Target, a bacterial Metanogen output domain-containing protein (possibly a single domain of it): MIKLPPDIEIPDRPLDARYKGVLRGLLTRIKGLYDAIYKRYGDDGLDLIREVSSSYGRDIARRVRGDGDPLPIKDVGLYLVKVFNNMRSEGEVTEFTDKRVAIKVPLCPYPFDKVEICQAHTSMERALVQGLNPDLDYEIELSVPAGDPFCLHVLKKRM

Starting nanobody (VHH): EVQLVESGGGLVQAGGSLRLFCAASGFDFDDYYMAWLRQAPGKRREWVAYIDPGGSANYADSVRDRFTISRDNAKNTVSLQMNSLKPEDTAIYFCAAAEDVLETESGVLFDHLHWGQGTQVTVSS

Predicted structure:
């Protein structure tokens, strides 16, 4: 904590309000960084975003699964819902079976407005899903940046 | 840097007892789930017990009523009291820390799991 001079205080907001404010600020800065990278480097910039995002997703999967057995698709789906909830995503699970999990997100917490950036960023989720179970695939079948009314995140067996 | 250092392992006869200890540093201990995992020869690492930040304990079916996990938030320590030990309890036991725990259809998932180097427990017939 930064110490203030005597008799000076900054009012302390409720933790939930502070969490939302910090999250929004960080995501705004990430969007700005991604936009600048894409503008300056084009496709090479998108490749960098994919590489960093994928590396992070694999690291999470290693810390959840370790050297254990691949997780069933429903467990992978529940973990992804947890990840989305930590980002304060709002939505619902619309399919939840042994073959397919679908998560509908009408209001994405990430302020991305370019399909290419959204796809590069979600390499994290793809790497996470595949690291938890190599037989699964992750797709965004609908996306708000692409003009759809909501994002639809889908887990299914790889073909 | 998260550091977890286990102690208290050893050789014990079947039916005996052993107490494991774990000293933790490098993270905000009071906010973490703490756990004990074990890995028998030729088997995958499995969870044995975990305890939430508030002290609620949970156990794998194979050790329920025989093992007790506890934590001391003032000392940043976790212990595992193991009673009525069986040869199948023979394993390397790891102290672990996780940011969160998710109960799923197939079991328990630990979120952002860290674990130590482990301590050997050998239960002779």
């Amino acid at each position: 904590m930064i110490k203030l001079p005597p008799d000076i205080e900054i009012p302390d907001r409720p933790l939930d309000a502070r969490y939302k404010g910090v999250l929004r600020g960080l995501l705004t800065r990430i969007k700005g960084l991604y936009d600048a990278i894409y503008k300056r480097y084009g496709d090479d910039g998108l490749d960098l975003i994919r590489e960093v995002s994928s590396s992070y997703g694999r690291d999470i999967a290693r810390r959840v699964r370790g050297d254990g057995d691949p997780l069933p698709i429903k467990d992978v789906g529940l973990y992804l819902v947890k990840v989305f909830n930590n980002m304060r995503s709002e939505g619902e699970v619309t399919e939840f079976t042994d073959k397919r999990v679908a998560i509908k997100v009408p209001l994405c917490p990430y302020p991305f407005d370019k399909v290419e950036i959204c796809q590069a960023h979600t390499s994290m989720e793809r790497a996470l899903v595949q690291g938890l179970n190599p037989d699964l695939d992750y797709e965004i079948e609908l996306s708000v940046p692409a003009g759809d009314p909501f994002c639809l995140h889908v887990l299914k067996k790889r073909m | 840097e998260v550091q977890l250092v286990e102690s208290g392992g050893g050789l014990v006869q079947a039916g005996g007892s052993l107490r494991l200890f774990c000293a933790a540093s490098g993270f905000d201990f009071d906010d973490y789930y703490m756990a004990w995992l074990r890995q028998a020869p030729g088997k995958r690492r499995e969870w044995v017990a975990y305890i939430d930040p508030g002290g609620s304990a949970n156990y794998a079916d194979s050790v329920r009523d025989r093992f007790t996990i506890s934590r001391d938030n003032a000392k940043n320590t976790v212990s595992l009291q193991m009673n009525s030990l069986k040869p199948e309890d023979t394993a390397i036991y790891f102290c672990a820390a996780a940011e969160d725990v998710l109960e799923t259809e197939s079991g328990v998932l630990f979120d952002h799991l860290h674990w130590g180097q482990g301590t050997q427990v050998t239960v002779s017939s």

Residues are numbered sequentially along each chain, not by an antibody scheme. All structures and binding outcomes were computed, and none was checked by experiment.

The site on the target combined helical residues (R63, V64, D75, L78, Y79, K82) with loop residues (D69, L71, P72). The nanobody met it mainly through CDR3. Binder D100 and D111 formed salt bridges with target K82, T104 and S106 hydrogen-bonded to target D75, L102 and L109 covered hydrophobic side chains, and residues 112 to 114 lay against target R63. From the binder framework, R44 paired with target D69.

## Design 1: D111N, H112Y

D111N with H112Y was predicted to improve binding greatly over the start. D111 had bonded to target Y79 and K82, whereas neutral N111 rested against target R63 and V64. Y112 only grazed R63, where histidine had packed.

Binder L102 gained contact with target K82 and L113 with R63, while E105 lost its salt bridge to target K74, and L113 and H114 lost hydrogen bonds to R63. Better packing may have outweighed the lost polar bonds, though neither edit could be credited alone. This became the current lead.

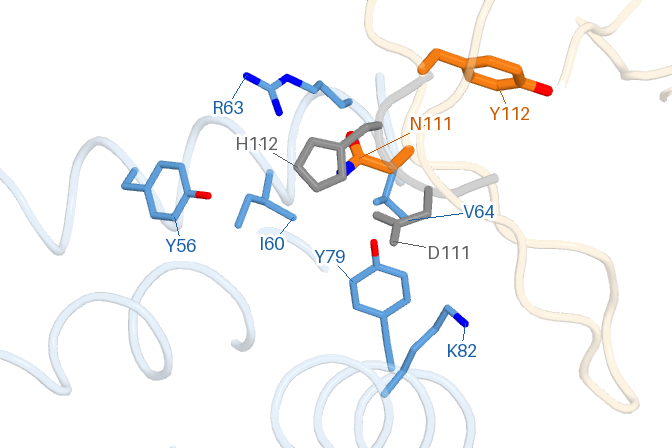
D111N and H112Y with target Y56, I60, R63, V64, Y79 and K82, showing old side chains in gray, new ones in orange and target residues in blue. Here and below, any dashes link polar atoms that lie close in one sampled model; the discussion ignores those that don't recur across predictions.

## Design 2: S106D

Predicted binding by the S106D variant trailed far behind that of the current lead. Serine had hydrogen-bonded to target D75, and the variant had no reliable pose. Repulsion between neighboring carboxylates was a likely cause.

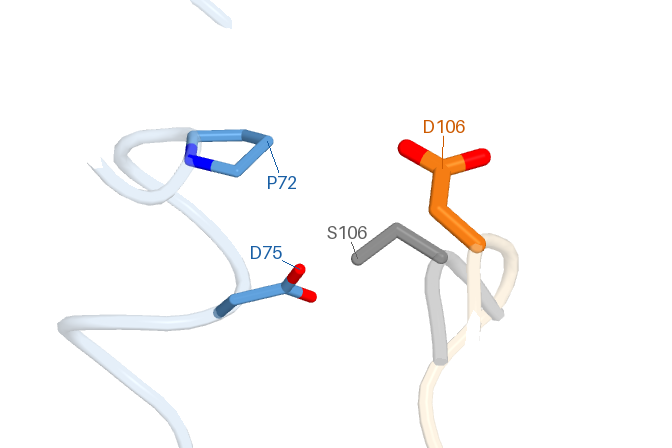
S106D with target P72 and D75.

## Design 3: N111K, L113D

Computationally, the binder carrying N111K and L113D bound less well than the current lead. D113 replaced leucine's packing against target R63 with a salt bridge. K111 kept asparagine's contacts and reached target I60, but brought a positive charge close to R63. That repulsion, or the loss of leucine, may have cost more than the salt bridge returned.

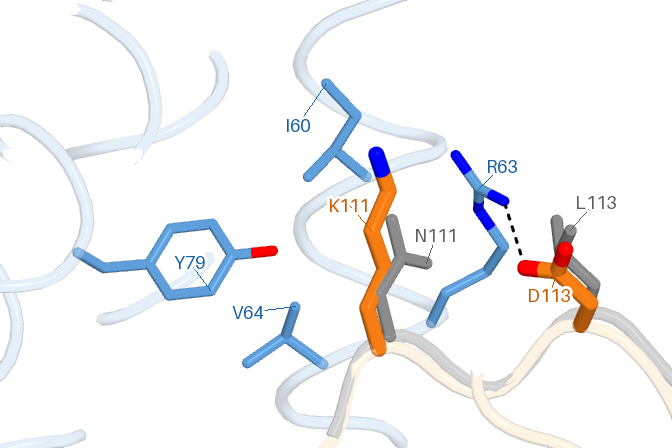
N111K and L113D with target I60, R63, V64 and Y79.

## Design 4: Y112Q

Y112Q was expected to impair binding severely relative to the current lead. The variant could not be placed with confidence, although tyrosine had only brushed target R63. So light a contact did not explain the loss; perhaps the ring supported the shape of CDR3.

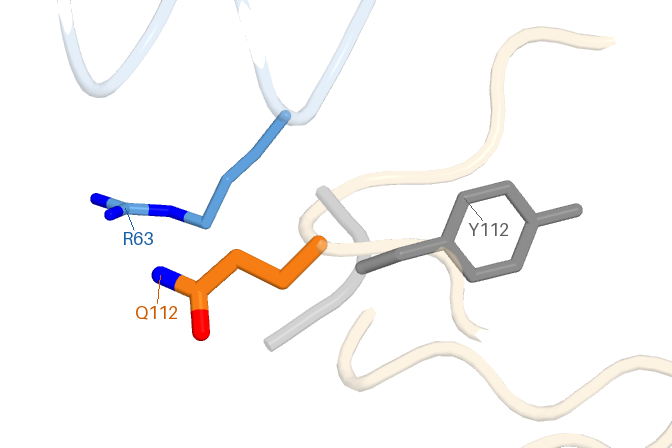
Y112Q with target R63.

## Design 5: L113Y

Modelled binding by the L113Y variant surpassed that of the current lead. Tyrosine preserved leucine's packing against target R63 and added a hydrogen bond to it. A ring bearing a hydroxyl plausibly suited arginine, which offers both a flat surface and hydrogen-bond donors. The edit was carried forward, and in this lead binder N111 also hydrogen-bonded to R63.

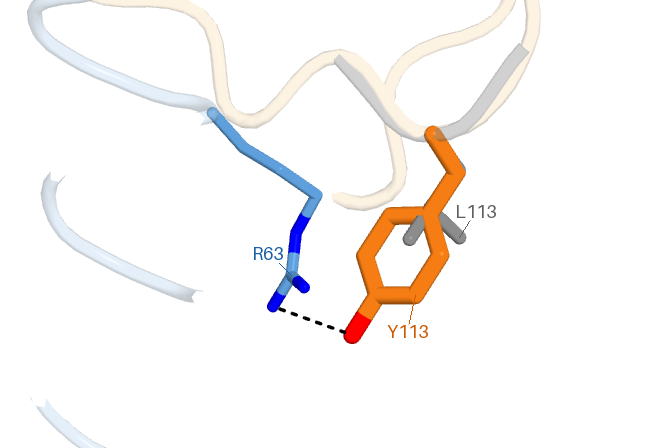
L113Y with target R63.

## Design 6: N111W

The binder carrying N111W was computed to bind far less well than the current lead. Asparagine had sat against target R63 and V64, but tryptophan lay on target Y79 and K82 in a shifted pose. Binder L102 lost its packing on those same residues, and Y113 lost its hydrogen bond to R63.

The bulky ring apparently displaced useful contacts, and new ones from binder R44 to target D69 and E105 to target K74 did not compensate.

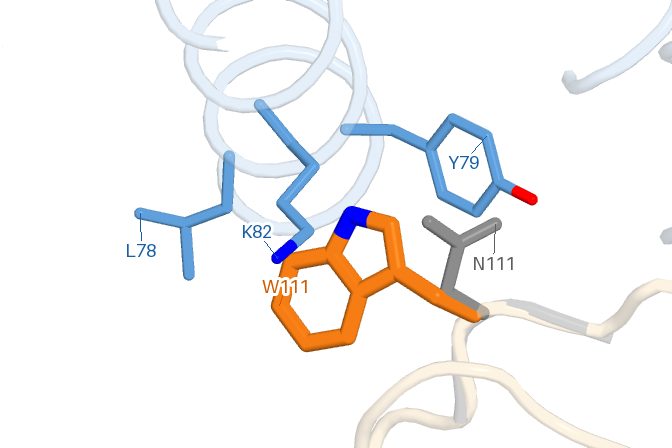
N111W with target L78, Y79 and K82, the old binder laid onto the new pose.

## Design 7: D100W, S106H, F110V, Y113Q

D100W, S106H, F110V and Y113Q together left predicted binding much weaker than in the current lead. No dependable pose emerged. D100 had formed a salt bridge with target K82, S106 and Y113 had hydrogen-bonded to target D75 and R63 respectively, and F110 had skimmed target R63 and V64. Replacing several polar anchors may have been too disruptive, but no single edit could be blamed.

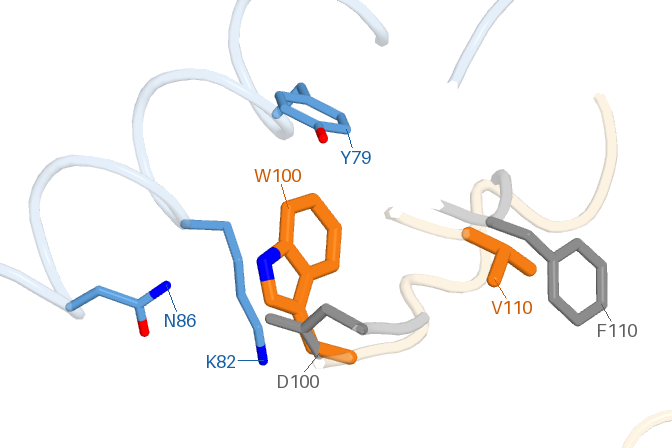
D100W and F110V with target Y79, K82 and N86.

## Design 8: N111D, Y113L

Predicted binding by the variant with N111D and Y113L, both reversions, fell short of the current lead's. D111 formed a salt bridge with target R63 and still touched V64, while L113 kept the packing on R63 without tyrosine's hydrogen bond. Design 5 suggested that losing tyrosine contributed, and as in design 3, a salt bridge to R63 was not enough for a gain.

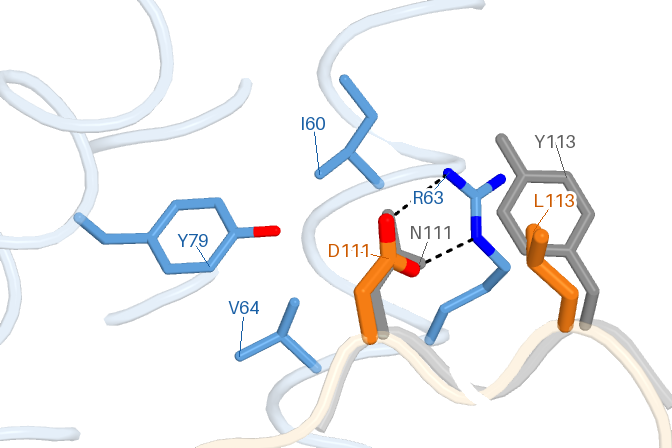
N111D and Y113L with target I60, R63, V64 and Y79.

## Design 9: N111P

Computationally, the N111P binder compared very unfavorably with the current lead. Asparagine had hydrogen-bonded to target R63 and packed against R63 and V64, while the variant's placement was uncertain. Proline lacks the side-chain amide and restricts the backbone, and either could have unsettled CDR3.

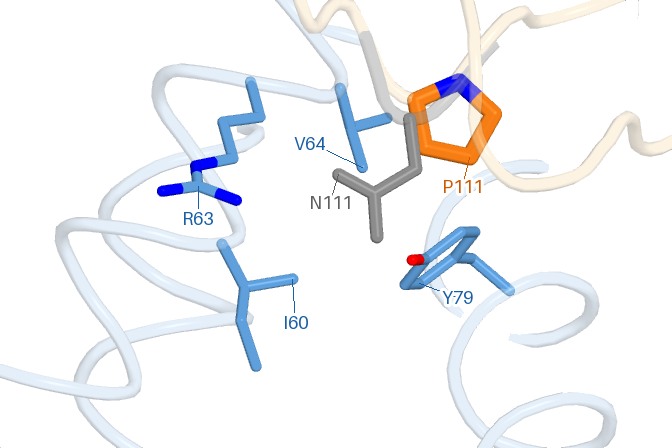
N111P with target I60, R63, V64 and Y79.

## Design 10: S106K

S106K was predicted to weaken binding relative to the current lead. Lysine lay against target P72 and gave up serine's hydrogen bond to D75 without forming a salt bridge. Despite its complementary charge, it may have been too long to engage that carboxylate.

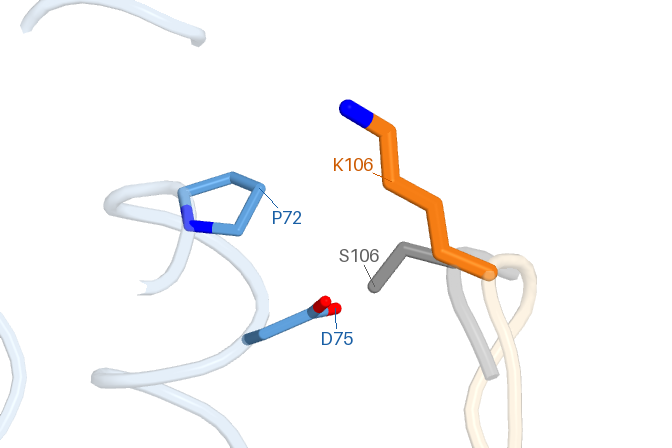
S106K with target P72 and D75.

## Design 11: T104K, S106W, F110I, Y112R

Modelled binding with T104K, S106W, F110I and Y112R lagged far behind the current lead's. The variant found no convincing pose. The edits removed the T104 and S106 hydroxyls that had bonded to target D75, along with the F110 and Y112 rings near target R63. Crowding at D75 and the loss of Y112 were both plausible causes.

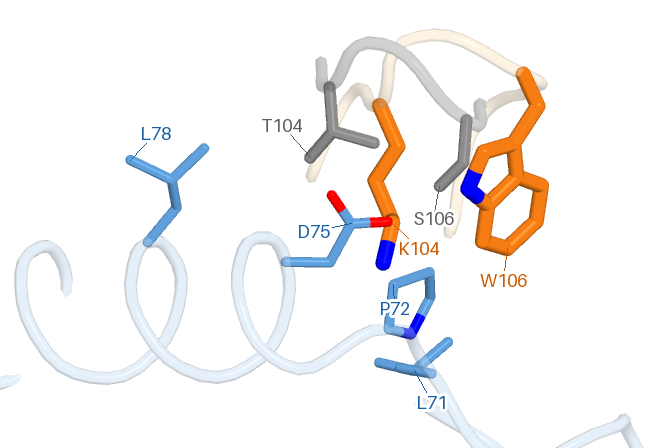
S106W and T104K with target L71, P72, D75 and L78, the variant laid onto the earlier design's pose.

## Design 12: N111A

The binder carrying N111A was predicted to bind much less well than the current lead. Alanine scarcely reached target R63, V64 and Y79, and the hydrogen bonds from binder N111 and Y113 to R63 disappeared, although Y112 gained a backbone bond to it. Asparagine may therefore have helped position its neighbors.

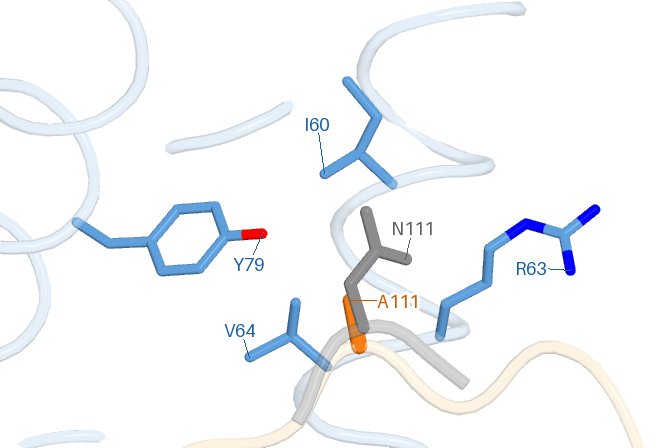
N111A with target I60, R63, V64 and Y79.

## Design 13: N111A, Y113D

N111A with Y113D was predicted to reduce binding sharply from that of the current lead. Both original side chains had packed against and hydrogen-bonded to target R63, and no trustworthy pose remained. Alanine alone had already fared badly, and an acid at 113 did not rescue it.

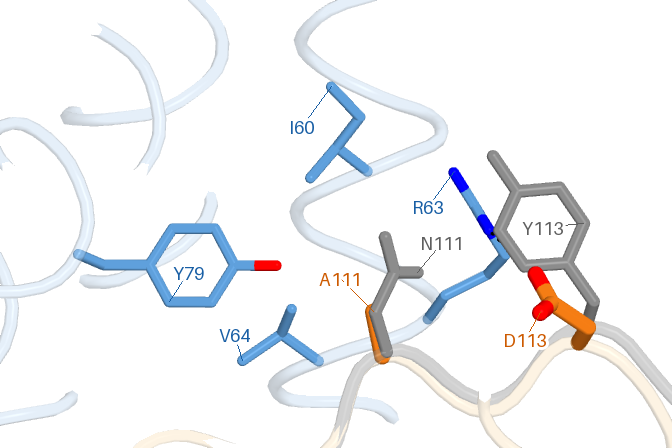
N111A and Y113D with target I60, R63, V64 and Y79.

## Design 14: D52S, S106N, L109F, F110L

Predicted binding with D52S, S106N, L109F and F110L exceeded that of the current lead. N106 kept the hydrogen bond to target D75 and added packing against P72 and D75. F109 retained contact with target L71 and also reached D75. L110, like the phenylalanine before it, only brushed target R63 and V64, and position 52 in CDR2 made no lasting target contact before or after.

Binder Y112 gained a backbone hydrogen bond with R63, while N111 lost its bond to R63 and its packing on V64. A closer fit around D75 may explain the gain, though no edit was isolated. All four were carried forward.

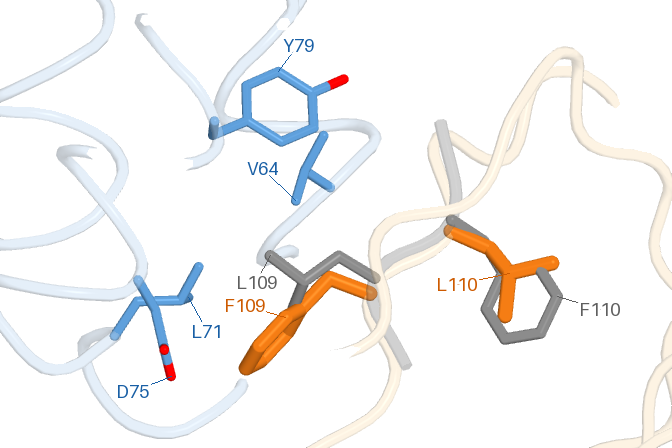
L109F and F110L with target V64, L71, D75 and Y79.

## Design 15: V101W, Y112E

Computationally, the binder carrying V101W and Y112E bound far less favorably than the current lead. V101 and Y112 had made backbone hydrogen bonds to target K82 and R63 respectively, and the variant could not be positioned reliably. Such bonds need no particular side chain, so added bulk at 101 or the lost ring at 112 may have acted through loop shape.

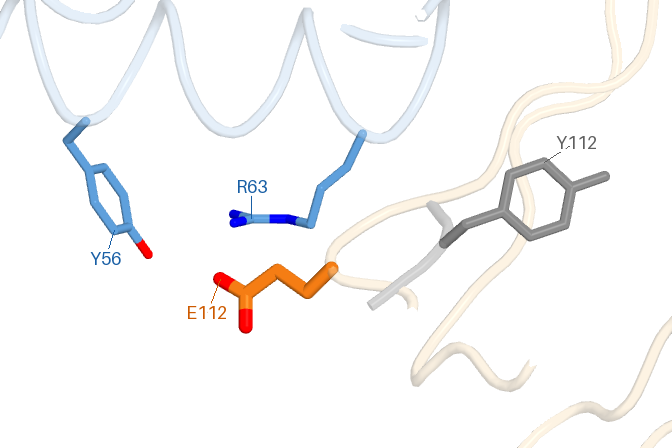
Y112E with target Y56 and R63, the variant laid onto the earlier design's pose.

## Final design

Design 14 was the best overall, carrying D52S, S106N, L109F, F110L, D111N, H112Y and L113Y. It was predicted to bind far better than the start, with moderate confidence in its interface.

Final sequence: EVQLVESGGGLVQAGGSLRLFCAASGFDFDDYYMAWLRQAPGKRREWVAYISPGGSANYADSVRDRFTISRDNAKNTVSLQMNSLKPEDTAIYFCAAAEDVLETENGVFLNYYHWGQGTQVTVSS

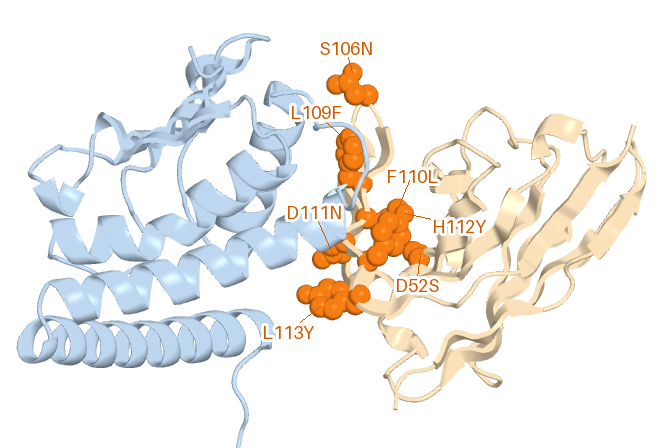
The final complex, with the target pale blue, the binder pale orange and side chains that differ from the start as orange spheres.

## What the predictions favored

Around target D75, the predictions favored compact, neutral hydrogen-bonding side chains: threonine at binder 104 and serine or asparagine at 106. Hydrophobic residues flanked them, with F109 against target L71 and L102 against target L78, Y79 and K82. Binder D100 and the V101 backbone held K82, while R44 engaged the target loop from D67 to D69. Of these positions, only 106 was edited alone.

At target R63, the predictions favored tyrosine at binder 113 for packing and hydrogen bonding, beside tyrosine at 112 and asparagine at 111. The latter two appeared to matter more than their final contacts suggested.

The predictions argued against aspartate or lysine at 106, against alanine, proline or tryptophan at 111, and against replacing Y112 with a flexible polar or charged residue. Designs offering R63 an acidic partner also fell behind, though always with other edits present.